# Design review: a minibinder for a Bacillales SAM-dependent methyltransferase-like protein

The target was a SAM-dependent methyltransferase-like protein from Bacillales, or possibly one domain of it.

Target sequence: MFEEGVRAAEICYEFLKQGGHIRCGVPDAFFRDETYQKIVQIGGPGPKDHPAASHKIVHTYKTLTKMFETAGFEVVLLEYCDENGQFYYNEWDANDGVIFRSKRYDSRNKGDKLGFPSLIVDAIKR

Starting binder: RILELAIRMPGKNEKKAIARAKRLFRLMAKVMGVPPDDDEIFVSEVVYDEDDDTYIINVHIDLDDD

Predicted complex (target, then binder):
Amino acid sequence: MFEEGVRAAEICYEFLKQGGHIRCGVPDAFFRDETYQKIVQIGGPGPKDHPAASHKIVHTYKTLTKMFETAGFEVVLLEYCDENGQFYYNEWDANDGVIFRSKRYDSRNKGDKLGFPSLIVDAIKR
Amino acid sequence: RILELAIRMPGKNEKKAIARAKRLFRLMAKVMGVPPDDDEIFVSEVVYDEDDDTYIINVHIDLDDD
Repeated sequence: MFEEGVRAAEICYEFLKQGGHIRCGVPDAFFRDETYQKIVQIGGPGPKDHPAASHKIVHTYKTLTKMFETAGFEVVLLEYCDENGQFYYNEWDANDGVIFRSKRYDSRNKGDKLGFPSLIVDAIKR
Repeated sequence: RILELAIRMPGKNEKKAIARAKRLFRLMAKVMGVPPDDDEIFVSEVVYDEDDDTYIINVHIDLDDD
């Protein structure tokens, strides 16, 4: 599973031209909310009947970073939870691409509320 | 929107950039346990940066409940 993720990232790395990058937004396994984790691990209300939906891989900032770095990307963390569930984010440049399920753009995350955060990274090919 | 990618794809050819972005998205989605059918991959935004000759392409799975 991890090796398959690295292989996919390596193919992406080779396929991108110099100067390309991927801004990637995924569910965050460190976010401490039982309902959230059920939705993201078991497919949620989306593609439950999809053949692979019952065994989704949910990343942390550590595992996602390792996957992209092993493939040759430089990784920058934009939004993530740490091991204690504490959420961090920055004001990433929207001109480099928007992730809509984010602290910045999702209405469920406005103000003091953090209802549906994502793990967001830039994987950069220099 | 279980998986969203915003890809900066250098190049001037819009059709090639979109096709390449979809291929990258399919690879990433497969290894995250959500392998999409072709009709589940959607490009929601394509922006061209003339200064850098780069397309910024947002790709996601449309099975996410809005």

All structures and binding outcomes described here were predicted by computer, and none was measured.

## 1. p.Asp66Asn

The swap p.Asp66Asn, at the binder's C-terminus, was predicted to be neutral. Asp66 had no consistent partner, whereas Asn66 lay against target Arg108 and hydrogen-bonded to it. Binder Arg1 also reached target Phe100. These additions brought no evident benefit, and the starting design remained the template, the base for further swaps.

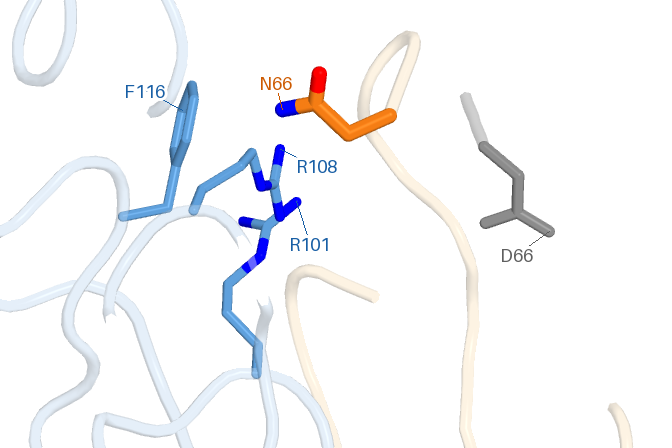
The p.Asp66Asn swap, with the old side chain in gray, the new one in orange, and target Arg101, Arg108 and Phe116 in blue. Each close-up shows one of several predicted models, with close polar atoms joined by dashes; the description keeps to bonds found in a majority of the models.

## 2. p.Asp62Asn

With p.Asp62Asn, in the binder's C-terminal loop, the variant ranked level with the template and was not kept. Neither side chain engaged the target steadily, which probably explains why removing the charge made little difference.

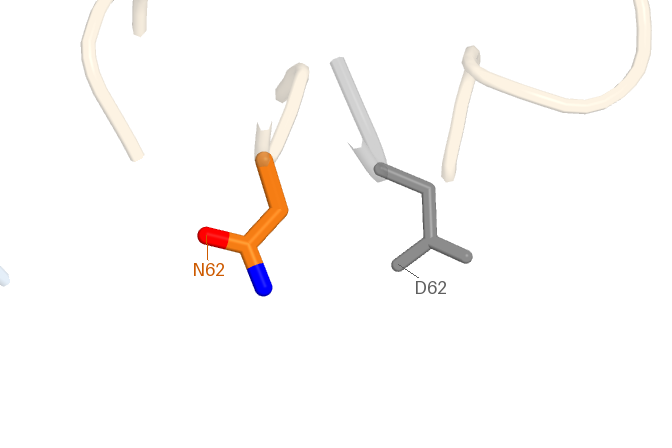
The p.Asp62Asn swap, with no target residue near enough to draw.

## 3. p.Ile2Val

Predicted binding was essentially unchanged by p.Ile2Val, in the binder's N-terminal loop. Ile2 had rested on target Pro27 and Lys56, and the shorter valine kept only Pro27. Binder Met28 gained target Ala8, while losses elsewhere included the salt bridge from binder Arg8 to target Asp96. The template was retained.

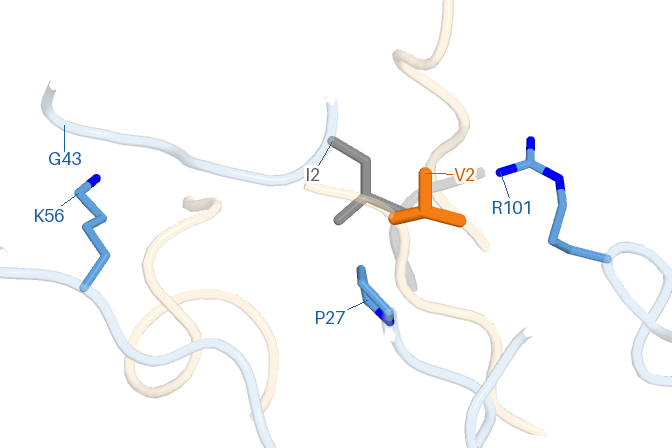
The p.Ile2Val swap beside target Pro27, Gly43, Lys56 and Arg101.

## 4. p.Glu4Val and p.Leu5Trp

Combining p.Glu4Val and p.Leu5Trp in the binder's first strand gave a variant that ranked worse and was dropped. Glu4 had paired its backbone with target Gly25, packed against target Ile99 and Phe100, and hydrogen-bonded to the backbone of target Phe100 and Arg101. Leu5 had sat on target Ile22 and Cys24.

The variant could not be placed reliably on the target, so its contacts were unknown. Valine cannot form side-chain hydrogen bonds, and tryptophan may have been too bulky, but neither swap was tested alone.

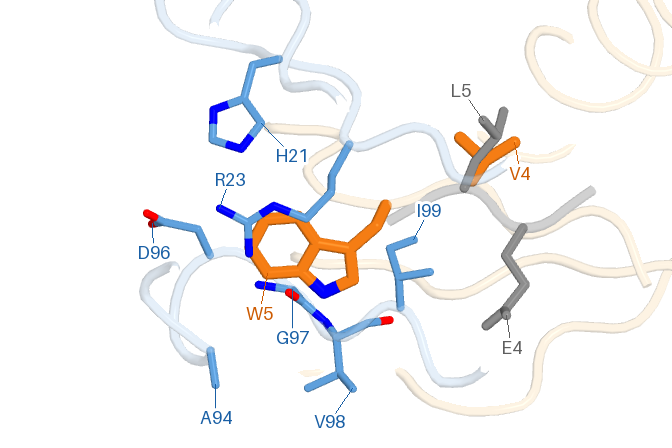
The p.Glu4Val and p.Leu5Trp variant laid onto the template's pose, near target His21, Arg23, Asp96, Gly97, Val98 and Ile99.

## 5. p.Ile7His

Further along the same strand, p.Ile7His was computed to be neutral and was not adopted. Ile7 had packed against target Ile22, while the more polar histidine only grazed target His21 and Asp96. Binder Arg8 lost its backbone pairing with target His21 and its salt bridge to Asp96. New contacts from binder Ala6, Ile56 and Asn58 to target Val98, Asn95 and Phe100, respectively, may have compensated.

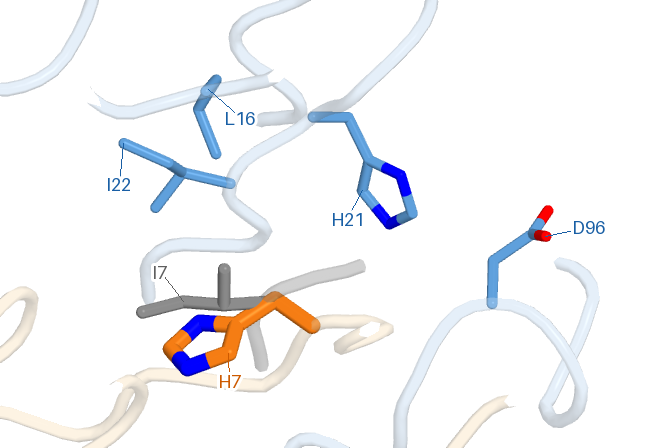
The p.Ile7His swap among target Leu16, His21, Ile22 and Asp96.

## 6. p.Val31Gly

Predicted binding was stronger with p.Val31Gly, late in the binder's first helix, and this variant became the template. Val31 had leaned on Glu4, Gly5 and Ala8 of a target helix. Gly31 instead made a backbone-to-backbone hydrogen bond with target Gly5.

Binder Met28 gained target Ala8 and Ala9, and binder Leu3 gained target Ile57, although contacts with target Ile11, Val26 and Pro27 were lost. Glycine usually costs helix stability, but here removing the side chain probably let the helices approach more closely.

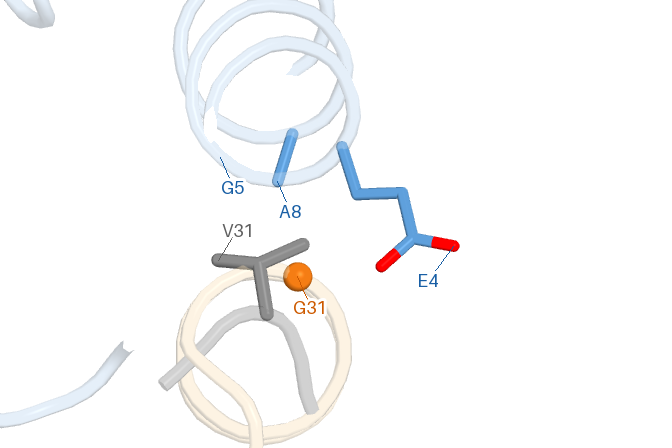
The p.Val31Gly swap facing target Glu4, Gly5 and Ala8.

## 7. p.Ile7Tyr and p.Arg8Asp

The first-strand pair p.Ile7Tyr and p.Arg8Asp was predicted to be deleterious, so the template stood. Tyr7 packed against target Ile22, which Ile7 only brushed in this template. Asp8 preserved the backbone pairing with target His21 but lacked the salt bridge that Arg8 had made to target Asp96. Placing an acid near another acid was a plausible cause, though the tyrosine's share could not be separated.

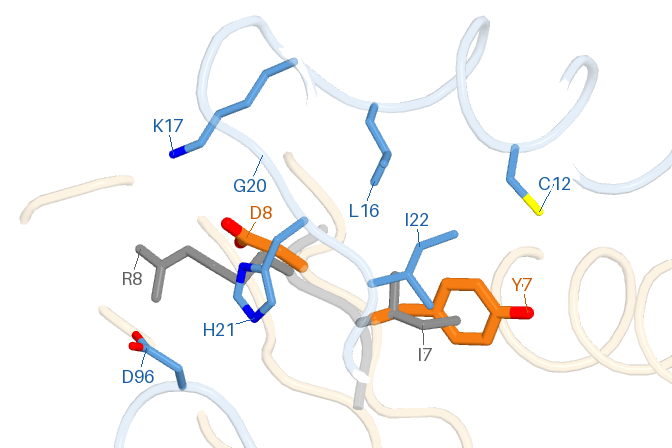
The p.Ile7Tyr and p.Arg8Asp swaps with target residues including Gly20, His21, Ile22 and Asp96.

## 8. p.Ala6Tyr

The variant carrying p.Ala6Tyr, in the middle of the first strand, ranked far worse and was discarded. Like alanine, Tyr6 paired with the backbone of target Arg23 and touched target Gly97, and it also reached target Asp96.

On either side, however, binder Leu5 lost target Ile22 and binder Arg8 lost its backbone bond to target His21. Binder Leu3 also left target Ile57. The ring probably needed more room than the site offered and disturbed the strand's fit.

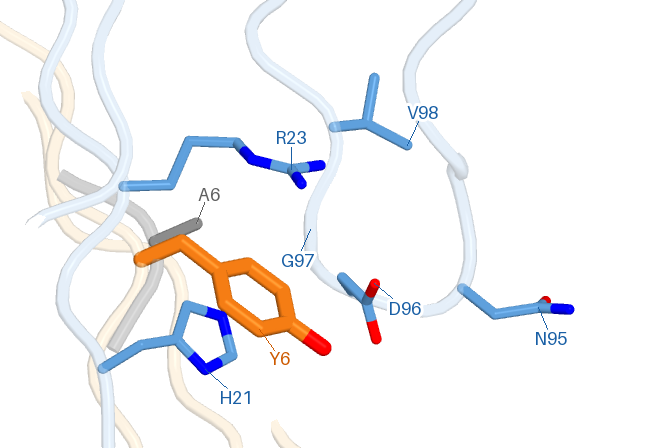
The p.Ala6Tyr swap beside target His21, Arg23 and Asn95 through Val98.

## 9. p.Arg1Gly

At the binder's N-terminus, p.Arg1Gly was computed to be favorable, and it joined Gly31 in the template. Arg1 had no persistent target contact in the preceding template, and Gly1 only skimmed target Arg101. The contacts did not explain the gain, although removing a positive side chain near that arginine may have eased repulsion.

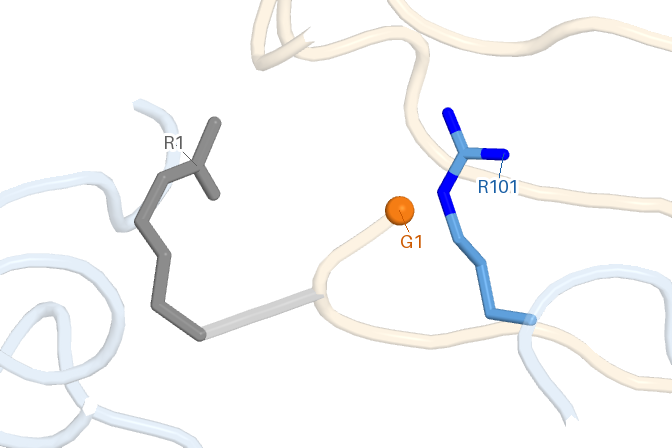
The p.Arg1Gly swap near target Arg101, with the old binder laid onto the new pose.

## 10. p.Asn13Asp

The ranking hardly moved with p.Asn13Asp, in the loop between the binder's first strand and first helix. Neither residue held a contact with the target, so the added charge apparently had little to act on. The swap was not carried forward.

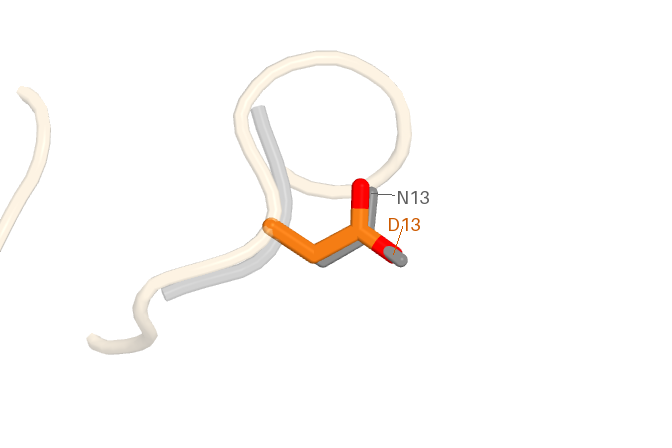
The p.Asn13Asp swap, with no target residue within drawing distance.

## 11. p.Ile61Ala

Trimming a side chain in the C-terminal loop with p.Ile61Ala was predicted to be neutral, leaving the template in place. Neither residue had a regular target partner in this comparison. Elsewhere, binder Met32 exchanged target Met67 for target Val26 and a backbone bond to target Ile57, while binder Val34 lost its contact with Ile57.

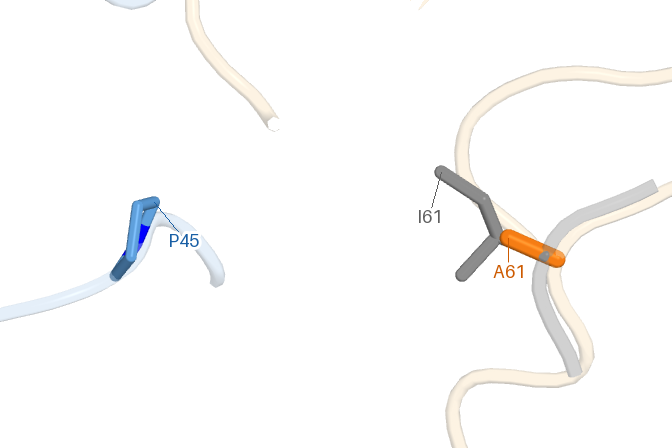
The p.Ile61Ala swap near target Pro45.

## 12. p.Ile2Met

The p.Ile2Met variant ranked about the same as the template and was set aside. Binder Ile2 had been resting on target Pro27 and Ile57, whereas the flexible methionine made only glancing contact with target Gly25, Val26 and Pro27. Together with the earlier valine, this suggested that snug packing at position 2 mattered little.

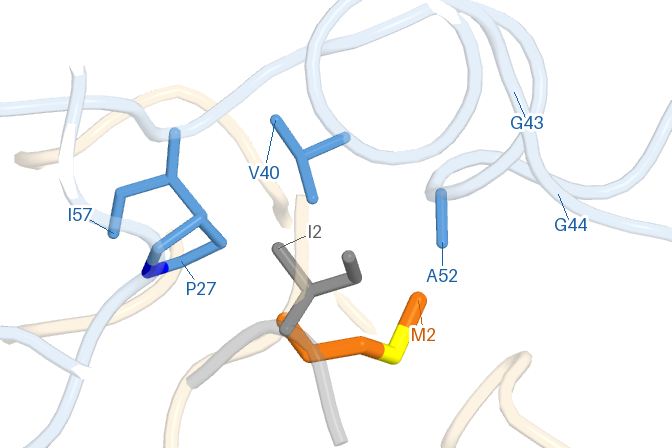
The p.Ile2Met swap with target residues including Pro27, Val40, Ala52 and Ile57.

## 13. p.Arg23Lys and p.Asp66Asn

Together, p.Arg23Lys in the first helix and p.Asp66Asn at the C-terminus left predicted binding much as it was, and neither was kept. Binder position 23 stayed positive, with no stable target contact before or after. Asn66 gave up the salt bridge from Asp66 to target Arg101, which suggested that this terminal pairing was dispensable.

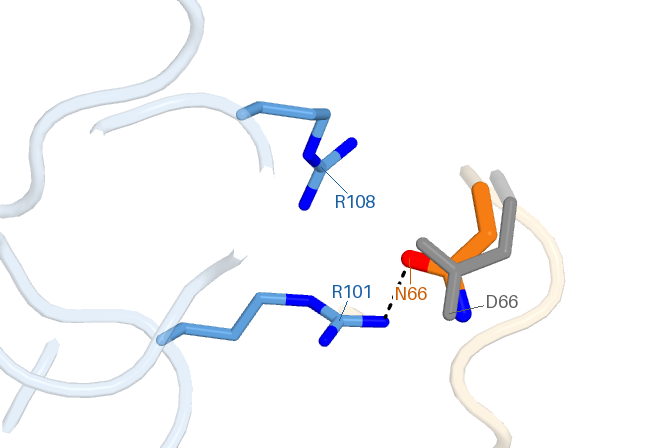
The p.Asp66Asn swap beside target Arg101 and Arg108.

## 14. p.Asp65Pro

In the binder's acidic tail, p.Asp65Pro was computed to be neither favorable nor unfavorable. Asp65 had formed a salt bridge with target Arg108, and proline instead settled against target Ile39 and Phe116. Nonpolar packing may have offset the lost charge pair, or both may have counted for little. The template did not change.

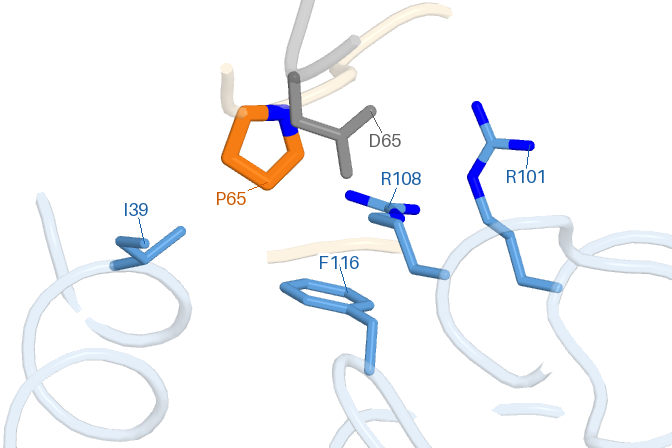
The p.Asp65Pro swap among target Ile39, Arg101, Arg108 and Phe116.

## 15. p.Met32Tyr and p.Val34Leu

With p.Met32Tyr in the first helix and p.Val34Leu in the following loop, predicted binding was weaker, and the pair was rejected. Met32 had fitted against target Ile57, His59 and Met67. Tyrosine kept His59 and Met67 but touched target Val26 in place of Ile57. Val34 had contacted target Pro45 and Ile57, while leucine scarcely reached target Lys56.

Binder Gly31 also lost its backbone bond to target Gly5. A rigid ring next door might have held the helices apart, but either swap could have been responsible.

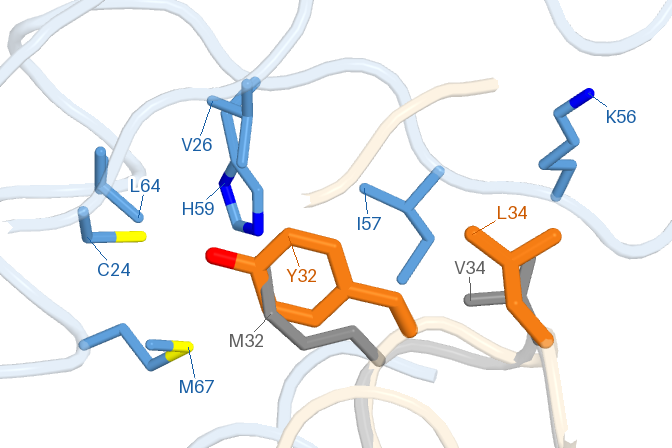
The p.Met32Tyr and p.Val34Leu swaps with target residues including Val26, Lys56, Ile57, His59 and Met67.

## 16. p.Asp65Asn

The tail swap p.Asp65Asn had a neutral predicted effect and was not retained. Asparagine kept roughly the shape of aspartate without its charge, losing the salt bridge to target Arg108 and lightly touching target Ile39. That bridge therefore seemed to contribute little.

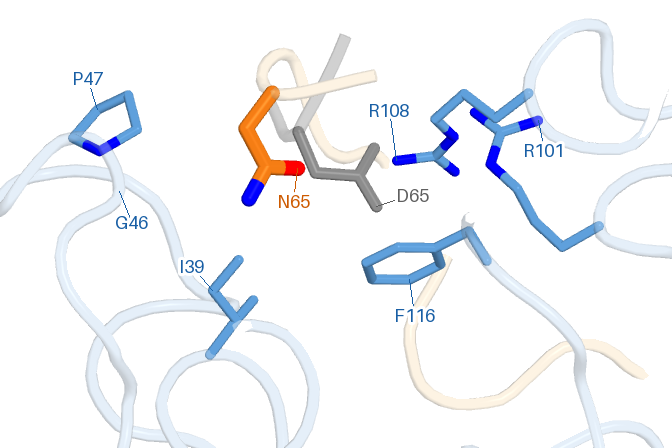
The p.Asp65Asn swap with target residues including Ile39, Arg101, Arg108 and Phe116.

## 17. p.Asp65Ala

At the same position, p.Asp65Ala ranked alongside the template, which was kept. Alanine lost the salt bridge to target Arg108 and put no lasting contact in its place. Since proline, asparagine and alanine were all tolerated, binder position 65 appeared to need no particular interaction.

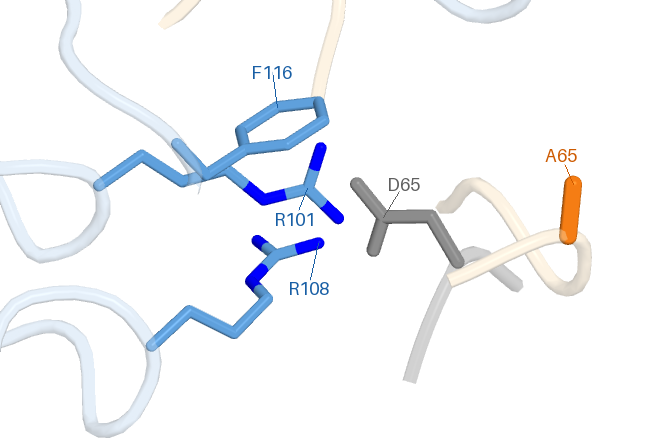
The p.Asp65Ala swap near target Arg101, Arg108 and Phe116.

## 18. p.Leu24Met and p.Val34Met

The combination of p.Leu24Met in the first helix and p.Val34Met in the following loop was predicted to be beneficial, and both entered the template. Leu24 had covered target Cys12 and Phe15. Met24 kept these and extended to target Leu16 and Ile22. Met34 lay against target Lys56, whereas valine had touched target Pro45 and Ile57.

Binder Arg8, Met9 and Pro10 gained packing with target Asp96, Leu16 and Gly20, respectively, while some contacts with target Phe15 and Phe100 lapsed. The longer, unbranched Met24 plausibly filled the hydrophobic patch better, but no variant separated its effect from that of Met34.

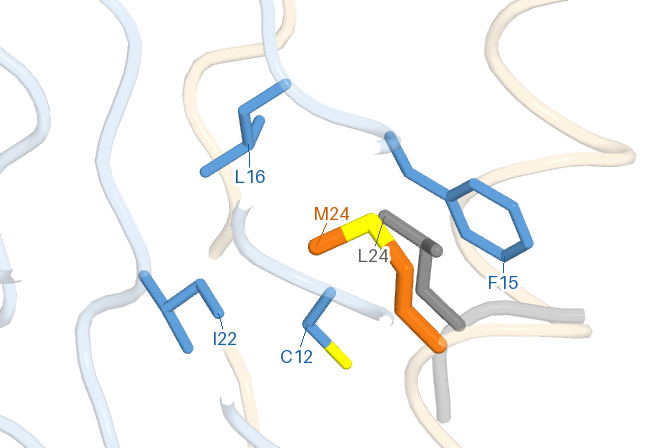
The p.Leu24Met swap against target Cys12, Phe15, Leu16 and Ile22.

## 19. p.Asp66Asn

On this template, p.Asp66Asn was again computed to be neutral and was left out. Asp66 had formed salt bridges with target Arg101 and Arg108 and touched target Phe116, but it also sat near the like-charged target Asp106. Asn66 held none of these contacts. Binder Asp65 took over the bridge to Arg108 and binder Met34 gained target Pro45, possibly cushioning the loss.

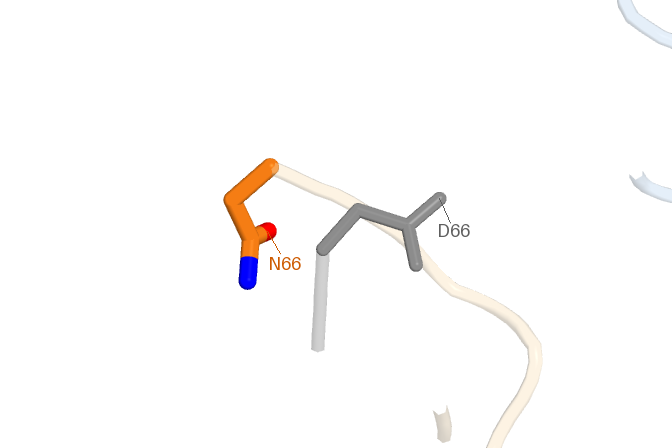
The p.Asp66Asn swap, with the old binder laid onto the new pose and no target residue close enough to show.

## The resulting design

The best design was variant 18, carrying p.Arg1Gly, p.Leu24Met, p.Val31Gly and p.Val34Met. It ranked far better than the starting binder, and its interface was predicted with confidence.

Final binder: GILELAIRMPGKNEKKAIARAKRMFRLMAKGMGMPPDDDEIFVSEVVYDEDDDTYIINVHIDLDDD

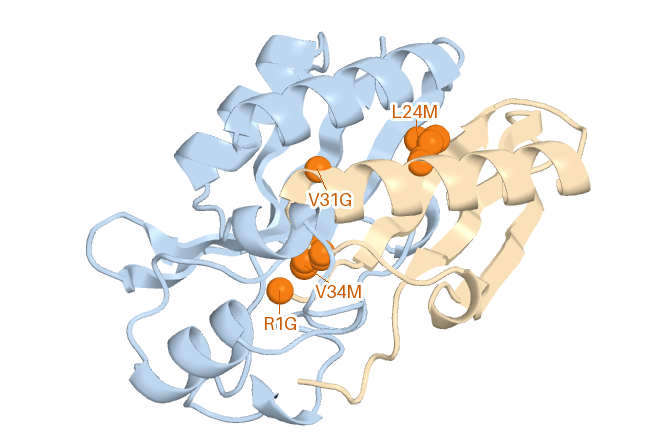
The whole final complex, with the target in pale blue, the binder in pale orange and the side chains that differ from the start as orange spheres.

## What the predictions favored against this target

The predictions favored a binder strand paired along a target strand, with the backbones of binder Glu4, Ala6 and Arg8 bonded to target Gly25, Arg23 and His21, respectively. The clearest side-chain lesson was to keep position 6 small, although only tyrosine was tested there. Paired swaps suggested keeping a hydrogen-bond acceptor at 4, a medium aliphatic residue at 5 and a positive charge at 8, opposite target Asp96.

The binder's first helix supplied a hydrophobic face, with Met24, Leu27 and Met28 covering the target surface around Cys12 and Phe15. Glycine was preferred to valine at 31, where the backbone met target Gly5. Methionines at 24 and 34 were favored as a pair, and binder Met32 lay against target Val26 and His59.

At the edges, glycine ranked above arginine at binder position 1. Positions 2, 13, 61, 62, 65 and 66 tolerated the swaps tried, and the tail's salt bridges added little to predicted binding. The changes to avoid were a bulky ring at 6 and the combinations Val4 with Trp5, Tyr7 with Asp8, and Tyr32 with Leu34. Each put a large aromatic residue into the central strand or helix, though only at position 6 was its effect isolated.